Designing a minibinder against a Fluviicola heavy-metal-associated domain protein

The target was a heavy-metal-associated domain-containing protein from Fluviicola, or possibly a single domain of it.

Target sequence: MKNLLLGLVFAMGTFWVNAQNTASQTNTPTFFAQCMVNVSNQNDLTTLENQLRTIPYVQVVRVDVPTHRLFLITRDISSFTATEFASWMGTYSSSYSCLQIGLQGVDPINPYPFTNCPEN

Starting binder, 82 residues: MKELLERIFAKVEEYVDEDVLDLIAEKLENETMVTYEFEDGSKLQVQIISEDEIMAFLNTPDELIFLIAKPDGDVVVEISPN

The site lay on the target's strands and neighbouring loops. The strands presented hydrophobic Val60, Phe71 and Ile73 along with polar Gln59 and charged Arg62, Asp64 and Arg69, while the loops contributed Arg75 and a stretch from Gln104 to Pro111. The binder met this surface mainly with its own strands.

All structures and effects on binding described here were predicted by computer, and none was measured in a laboratory. Each trial made substitutions in the template, meaning the best binder so far, and was compared with it.

Trial 1. F57A removed an aromatic ring from the binder's third strand, where it had rested against target Phe71, Ile73, Gln104 and Ile109. Predicted affinity was essentially unchanged, and the starting design remained the template. Alanine only grazed target Gln104, but binder Phe66 picked up a contact with target Ile73, which may have offset the loss.

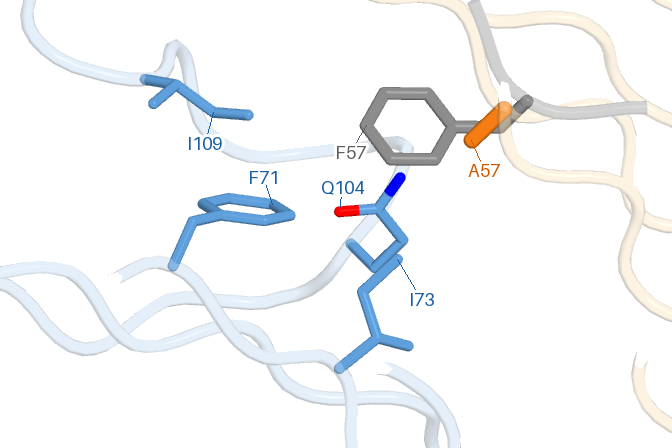
F57A is shown with the old side chain in gray, the new one in orange, and target Phe71, Ile73, Gln104 and Ile109 in blue. These views use one predicted model apiece and draw its polar contacts as dashes; the text follows the consensus of the predictions, so the two can differ.

Trial 2. G73Y replaced a binder loop glycine that had no lasting contact with the target. The variant outperformed the template in silico and took its place. Tyrosine lay against target Pro66, and in a shifted pose binder Met33 reached target Gly105 and binder Ile49 reached target Pro111. Some contacts disappeared, including the backbone hydrogen bond between binder Ile49 and target Tyr112. Aromatic rings pack well on proline, a plausible source of the gain, although the new pose may also have mattered.

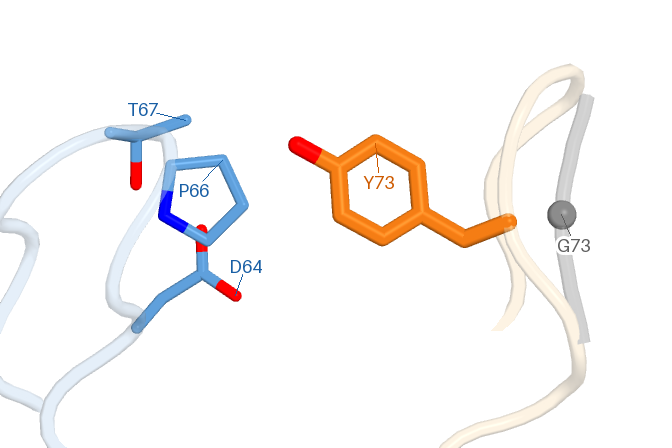
G73Y is shown near target Asp64, Pro66 and Thr67, with the old binder laid onto the new pose.

Trial 3. E53Y exchanged a glutamate on the binder's third strand, which had formed a salt bridge with target Arg69, for tyrosine. Predicted affinity fell sharply, and the substitution was dropped. Tyrosine still touched Arg69 and hydrogen-bonded to it, but the binder moved and its Ile49 left target Ile109 and Pro111. A neutral hydrogen bond was probably a poor replacement for a negative charge beside this arginine.

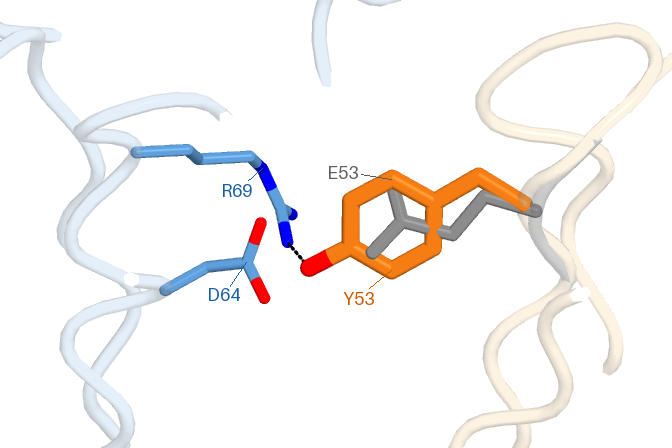
E53Y is shown with target Asp64 and Arg69, the old binder superimposed on the new pose.

Trial 4. T35F/Y73L altered the binder's first strand, where threonine had brushed target Trp16, and the loop tyrosine that lay on target Pro66. The pair underperformed in silico and was not kept. Phenylalanine reached target Met12 and Gly105, whereas leucine found no steady partner. The pose shifted, and binder Gln47 lost its hydrogen bond to the backbone of target Ile109. Losing the ring against proline may have hurt, but neither substitution was tested alone.

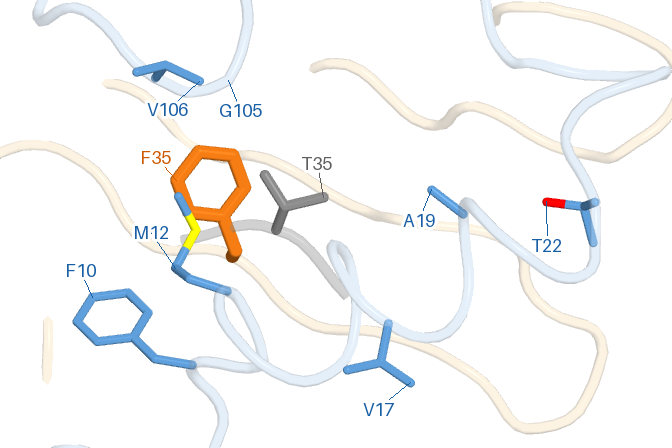
T35F is shown among target residues including Phe10, Met12, Gly105 and Val106.

Trial 5. F66L/S80L placed leucines on the binder's fourth and fifth strands. Phenylalanine had covered target Val60 and Phe71, and serine had touched target Gln59 and hydrogen-bonded to its backbone. A large fall in predicted affinity followed, so the template stood. In the altered pose, binder Leu66 scarcely reached target Val60 and no longer met Phe71, while binder Leu80 leaned on target Gln59 and Val60 without the hydrogen bond. Lost aromatic packing and the lost polar contact could both have contributed.

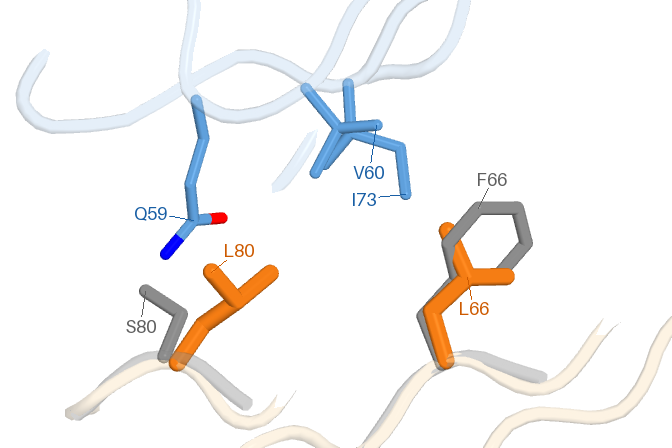
F66L/S80L is shown with target Gln59, Val60 and Ile73, the old binder overlaid on the new pose.

Trial 6. P81Y replaced the proline of the binder's fifth strand, whose backbone had hydrogen-bonded to target Arg75. This variant underperformed the template in silico and was set aside. Tyrosine made only glancing contact with Arg75, and the bond from binder Gln47 to target Ile109 also vanished. Proline restricts backbone rotation, so it may have held this end of the strand in a shape suited to hydrogen bonding.

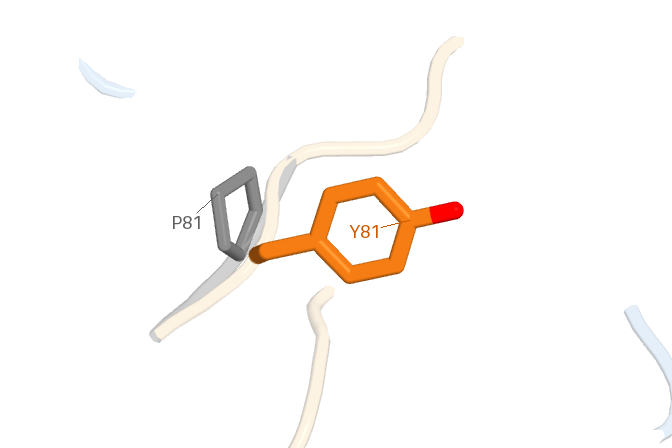
P81Y is shown with the old binder laid onto the new pose and no target residue near enough to draw.

Trial 7. L64E put a charge on the binder's fourth strand, where leucine had nestled against target Gln59 and Val60. Predicted affinity fell steeply, and leucine was retained. Glutamate stayed against Gln59 but lost Val60, and as the pose changed, binder Gln47 gave up its bond to target Ile109. The likely cost was drawing a carboxylate out of water at the edge of a hydrophobic patch with no salt bridge in return.

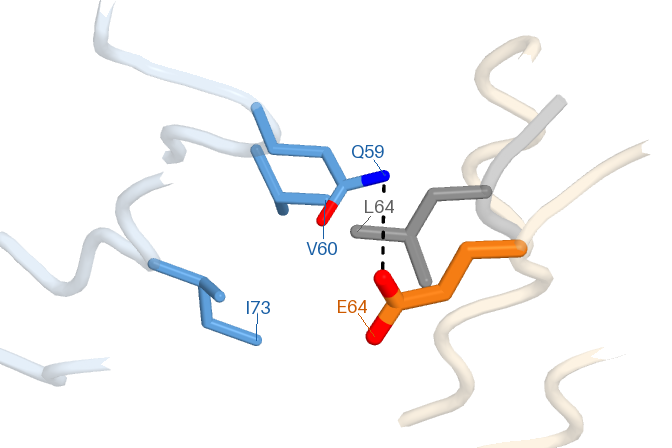
L64E is shown beside target Gln59, Val60 and Ile73.

Trial 8. F66Y added a hydroxyl to the binder's fourth-strand ring that sat on target Val60 and Phe71. The variant underperformed in silico, leaving the template as it was. Tyrosine touched the same residues in a shifted pose, so the contacts alone did not explain the result. One possibility was that a polar hydroxyl was poorly accommodated on this nonpolar surface.

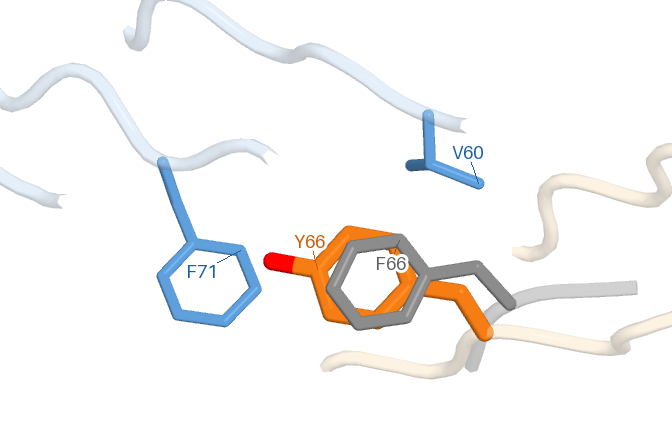
F66Y is shown against target Val60 and Phe71.

Trial 9. I68Q made a polar residue of an isoleucine on the binder's fourth strand that had only skimmed target Arg62. Predicted affinity rose, and the substitution joined G73Y in the template. Glutamine had just marginal contact with target Arg62 and Arg69, but the pose adjusted and binder Phe66 now packed against Arg62 as well. An amide may have suited these charged surroundings better than a hydrocarbon, or the benefit may have come indirectly through the neighbouring ring.

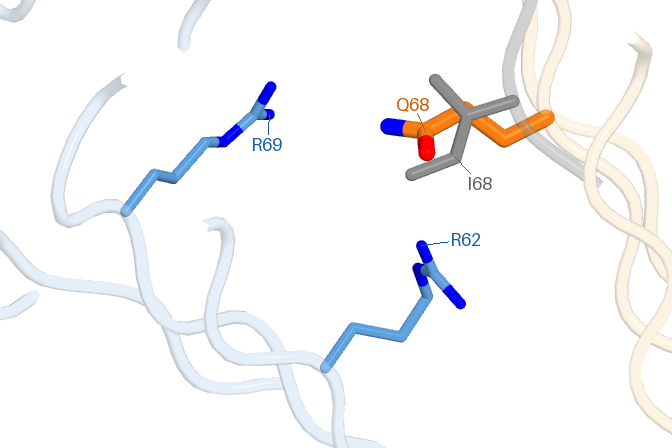
I68Q is shown with target Arg62 and Arg69.

Trial 10. S80L, this time alone, replaced the binder's fifth-strand serine that hydrogen-bonded to the backbone of target Gln59. Predicted affinity fell, and serine stayed. The pose moved, and leucine again contacted target Gln59 and Val60, but its side chain could not form a hydrogen bond. The added packing apparently did not repay that loss. The larger fall in trial 5 suggested that F66L had carried its own cost, although the templates differed.

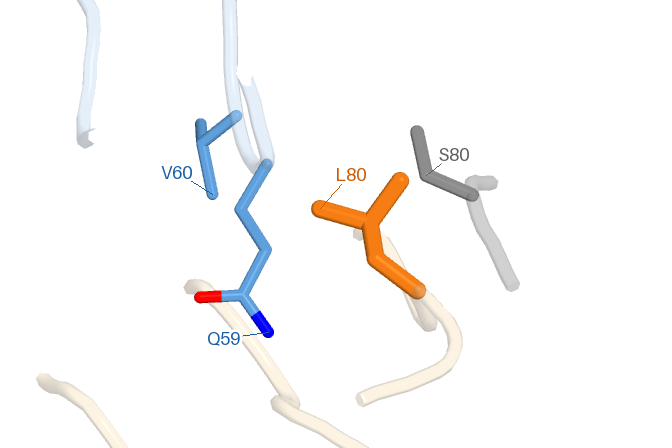
S80L is shown next to target Gln59 and Val60.

Trial 11. Q45F/L67F replaced a glutamine on the binder's second strand, hydrogen-bonded to target Gln104, and a fourth-strand leucine with no regular target partner. Together they outperformed the template in silico, and both were carried forward. Binder Phe45 lay on target Gly105, while binder Phe67 made no steady target contact. In the new pose, binder Met33 moved from target Gly105 to Pro108, binder Gln47 also met Pro108, and binder Phe57 regained target Ile109. Closer packing along this target loop may have helped, but the credit could not be assigned to either substitution.

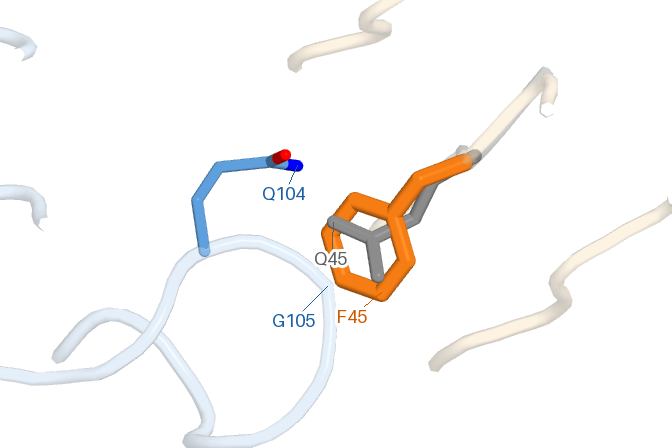
Q45F is shown with target Gln104 and Gly105, the old binder superimposed on the new pose.

Trial 12. F45Y/F66A changed the binder ring resting on target Gly105 and the one spanning target Val60, Arg62 and Phe71. The combination underperformed in silico and was discarded. The pose shifted, with tyrosine preserving the Gly105 contact and alanine hardly reaching Val60. Removal of binder Phe66 seemed the likelier cause, in keeping with the other variants at that position, though the pairing left this unproven.

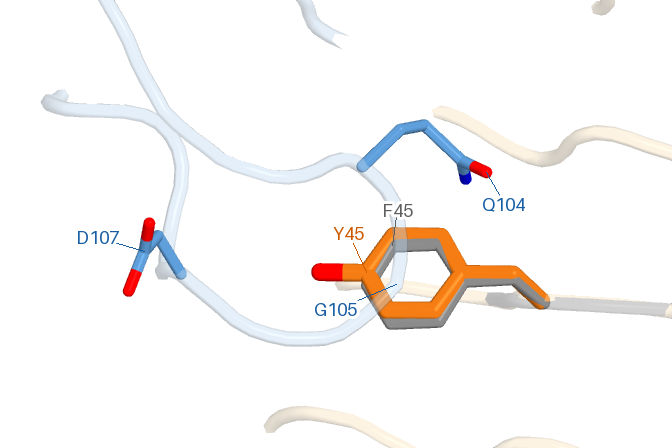
F45Y is shown near target Gln104, Gly105 and Asp107, with the old binder laid onto the new pose.

Trial 13. V20I enlarged a valine in the binder's second helix that had lightly touched target Asn3. Predicted affinity held roughly level, and the template was kept. The pose changed and isoleucine had no persistent target contact, suggesting that this position contributed little to the interface.

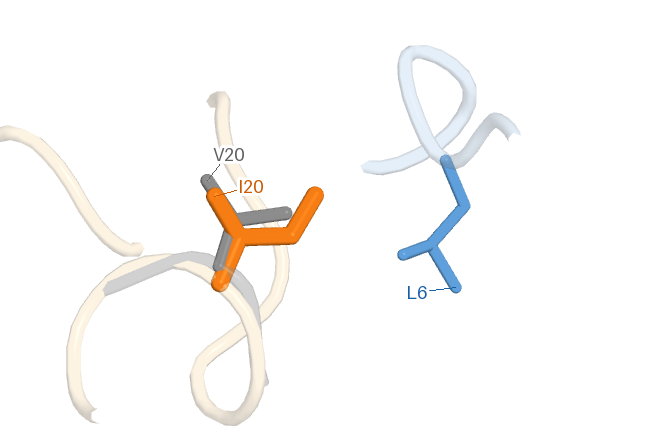
V20I is shown with target Leu6, the old binder overlaid on the new pose.

Trial 14. E37D shortened an acidic side chain on the binder's first strand that had no stable contact with the target. In silico the variant performed about as well as the template, which remained in place. Despite a shift in pose, aspartate likewise found no partner, so a change that conserved the charge presumably had little to disturb.

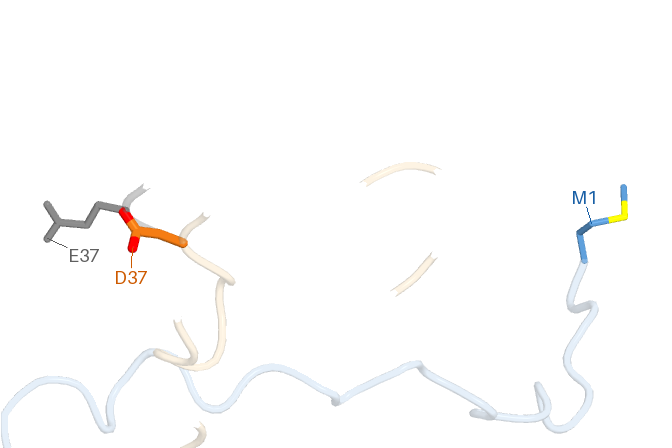
E37D is shown with target Met1.

Trial 15. E39A/N82H altered a binder loop glutamate that had grazed target Leu4 and the terminal asparagine that hydrogen-bonded to target Gln59. There was no clear change in predicted affinity, and neither substitution was adopted. Alanine had no steady target contact, histidine maintained the bond to Gln59, and binder Leu64 met target Ile73 in a shifted pose. Histidine can donate and accept hydrogen bonds, which probably let it stand in for asparagine.

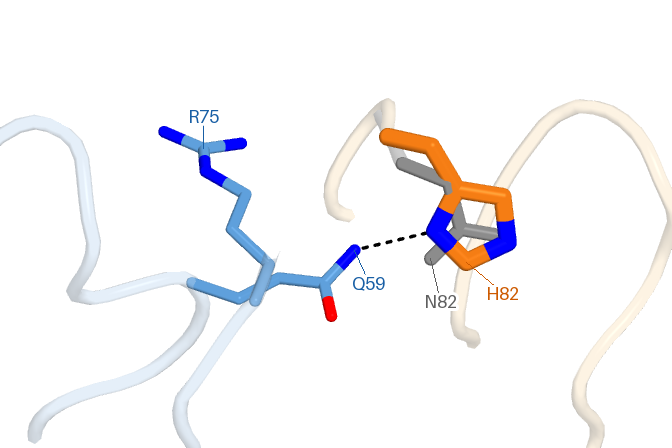
N82H is shown with target Gln59 and Arg75, the old binder superimposed on the new pose.

Trial 16. F45T swapped the binder's second-strand ring on target Gly105 for a small polar side chain. Predicted affinity stayed about the same, and the template kept phenylalanine. Threonine only brushed target Gln104 and Gly105, and binder Gln47 lost its packing on target Pro108 and its bond to Ile109. Binder Met33 moved back from target Pro108 to Gly105, perhaps compensating. A ring at binder position 45 thus appeared dispensable, leaving the source of the gain in trial 11 unsettled.

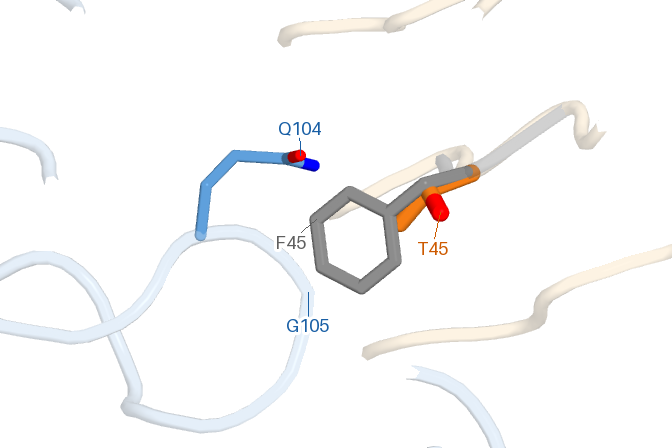
F45T is shown beside target Gln104 and Gly105, with the old binder laid onto the new pose.

The best design overall was the template from trial 11, carrying Q45F/L67F/I68Q/G73Y. It outperformed the starting binder in silico by a wide margin.

Final sequence: MKELLERIFAKVEEYVDEDVLDLIAEKLENETMVTYEFEDGSKLFVQIISEDEIMAFLNTPDELIFFQAKPDYDVVVEISPN

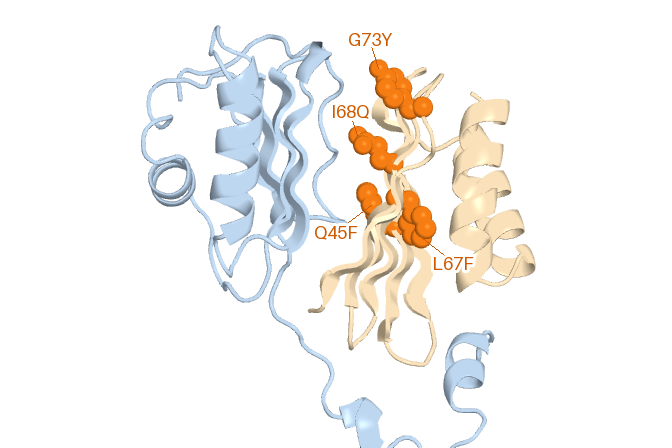
The whole final complex is shown with the target in pale blue, the binder in pale orange, and the side chains of Q45F/L67F/I68Q/G73Y as orange spheres.

Taken together, the predictions favored a binder sheet with a hydrophobic centre and well-matched polar edges. At the centre they preferred binder Phe66 over target Val60, Arg62 and Phe71, with nonpolar Leu64 nearby on the same binder strand. Binder Met55 and Phe57 also covered target Phe71, although the Phe57 ring was dispensable in the starting design. At the edges they favored acidic binder Glu53 opposite target Arg69, small hydrogen-bonding Ser80 at the backbone of target Gln59, and Pro81 beside target Arg75.

Elsewhere on the binder, glutamine was preferred to isoleucine at position 68, near the target's arginines. Tyrosine was preferred to glycine at 73, though its contact with target Pro66 was not among those of the final model. Binder Met33, Phe45, Gln47 and Ile49 lined the target loop from Gly105 to Pro111, with threonine also tolerated at 45. The predictions argued against putting an acid at binder position 64, adding a hydroxyl to the ring at 66 or probably shrinking it, and trading the salt bridge at 53 or the hydrogen bonds at 80 and 81 for bulkier side chains.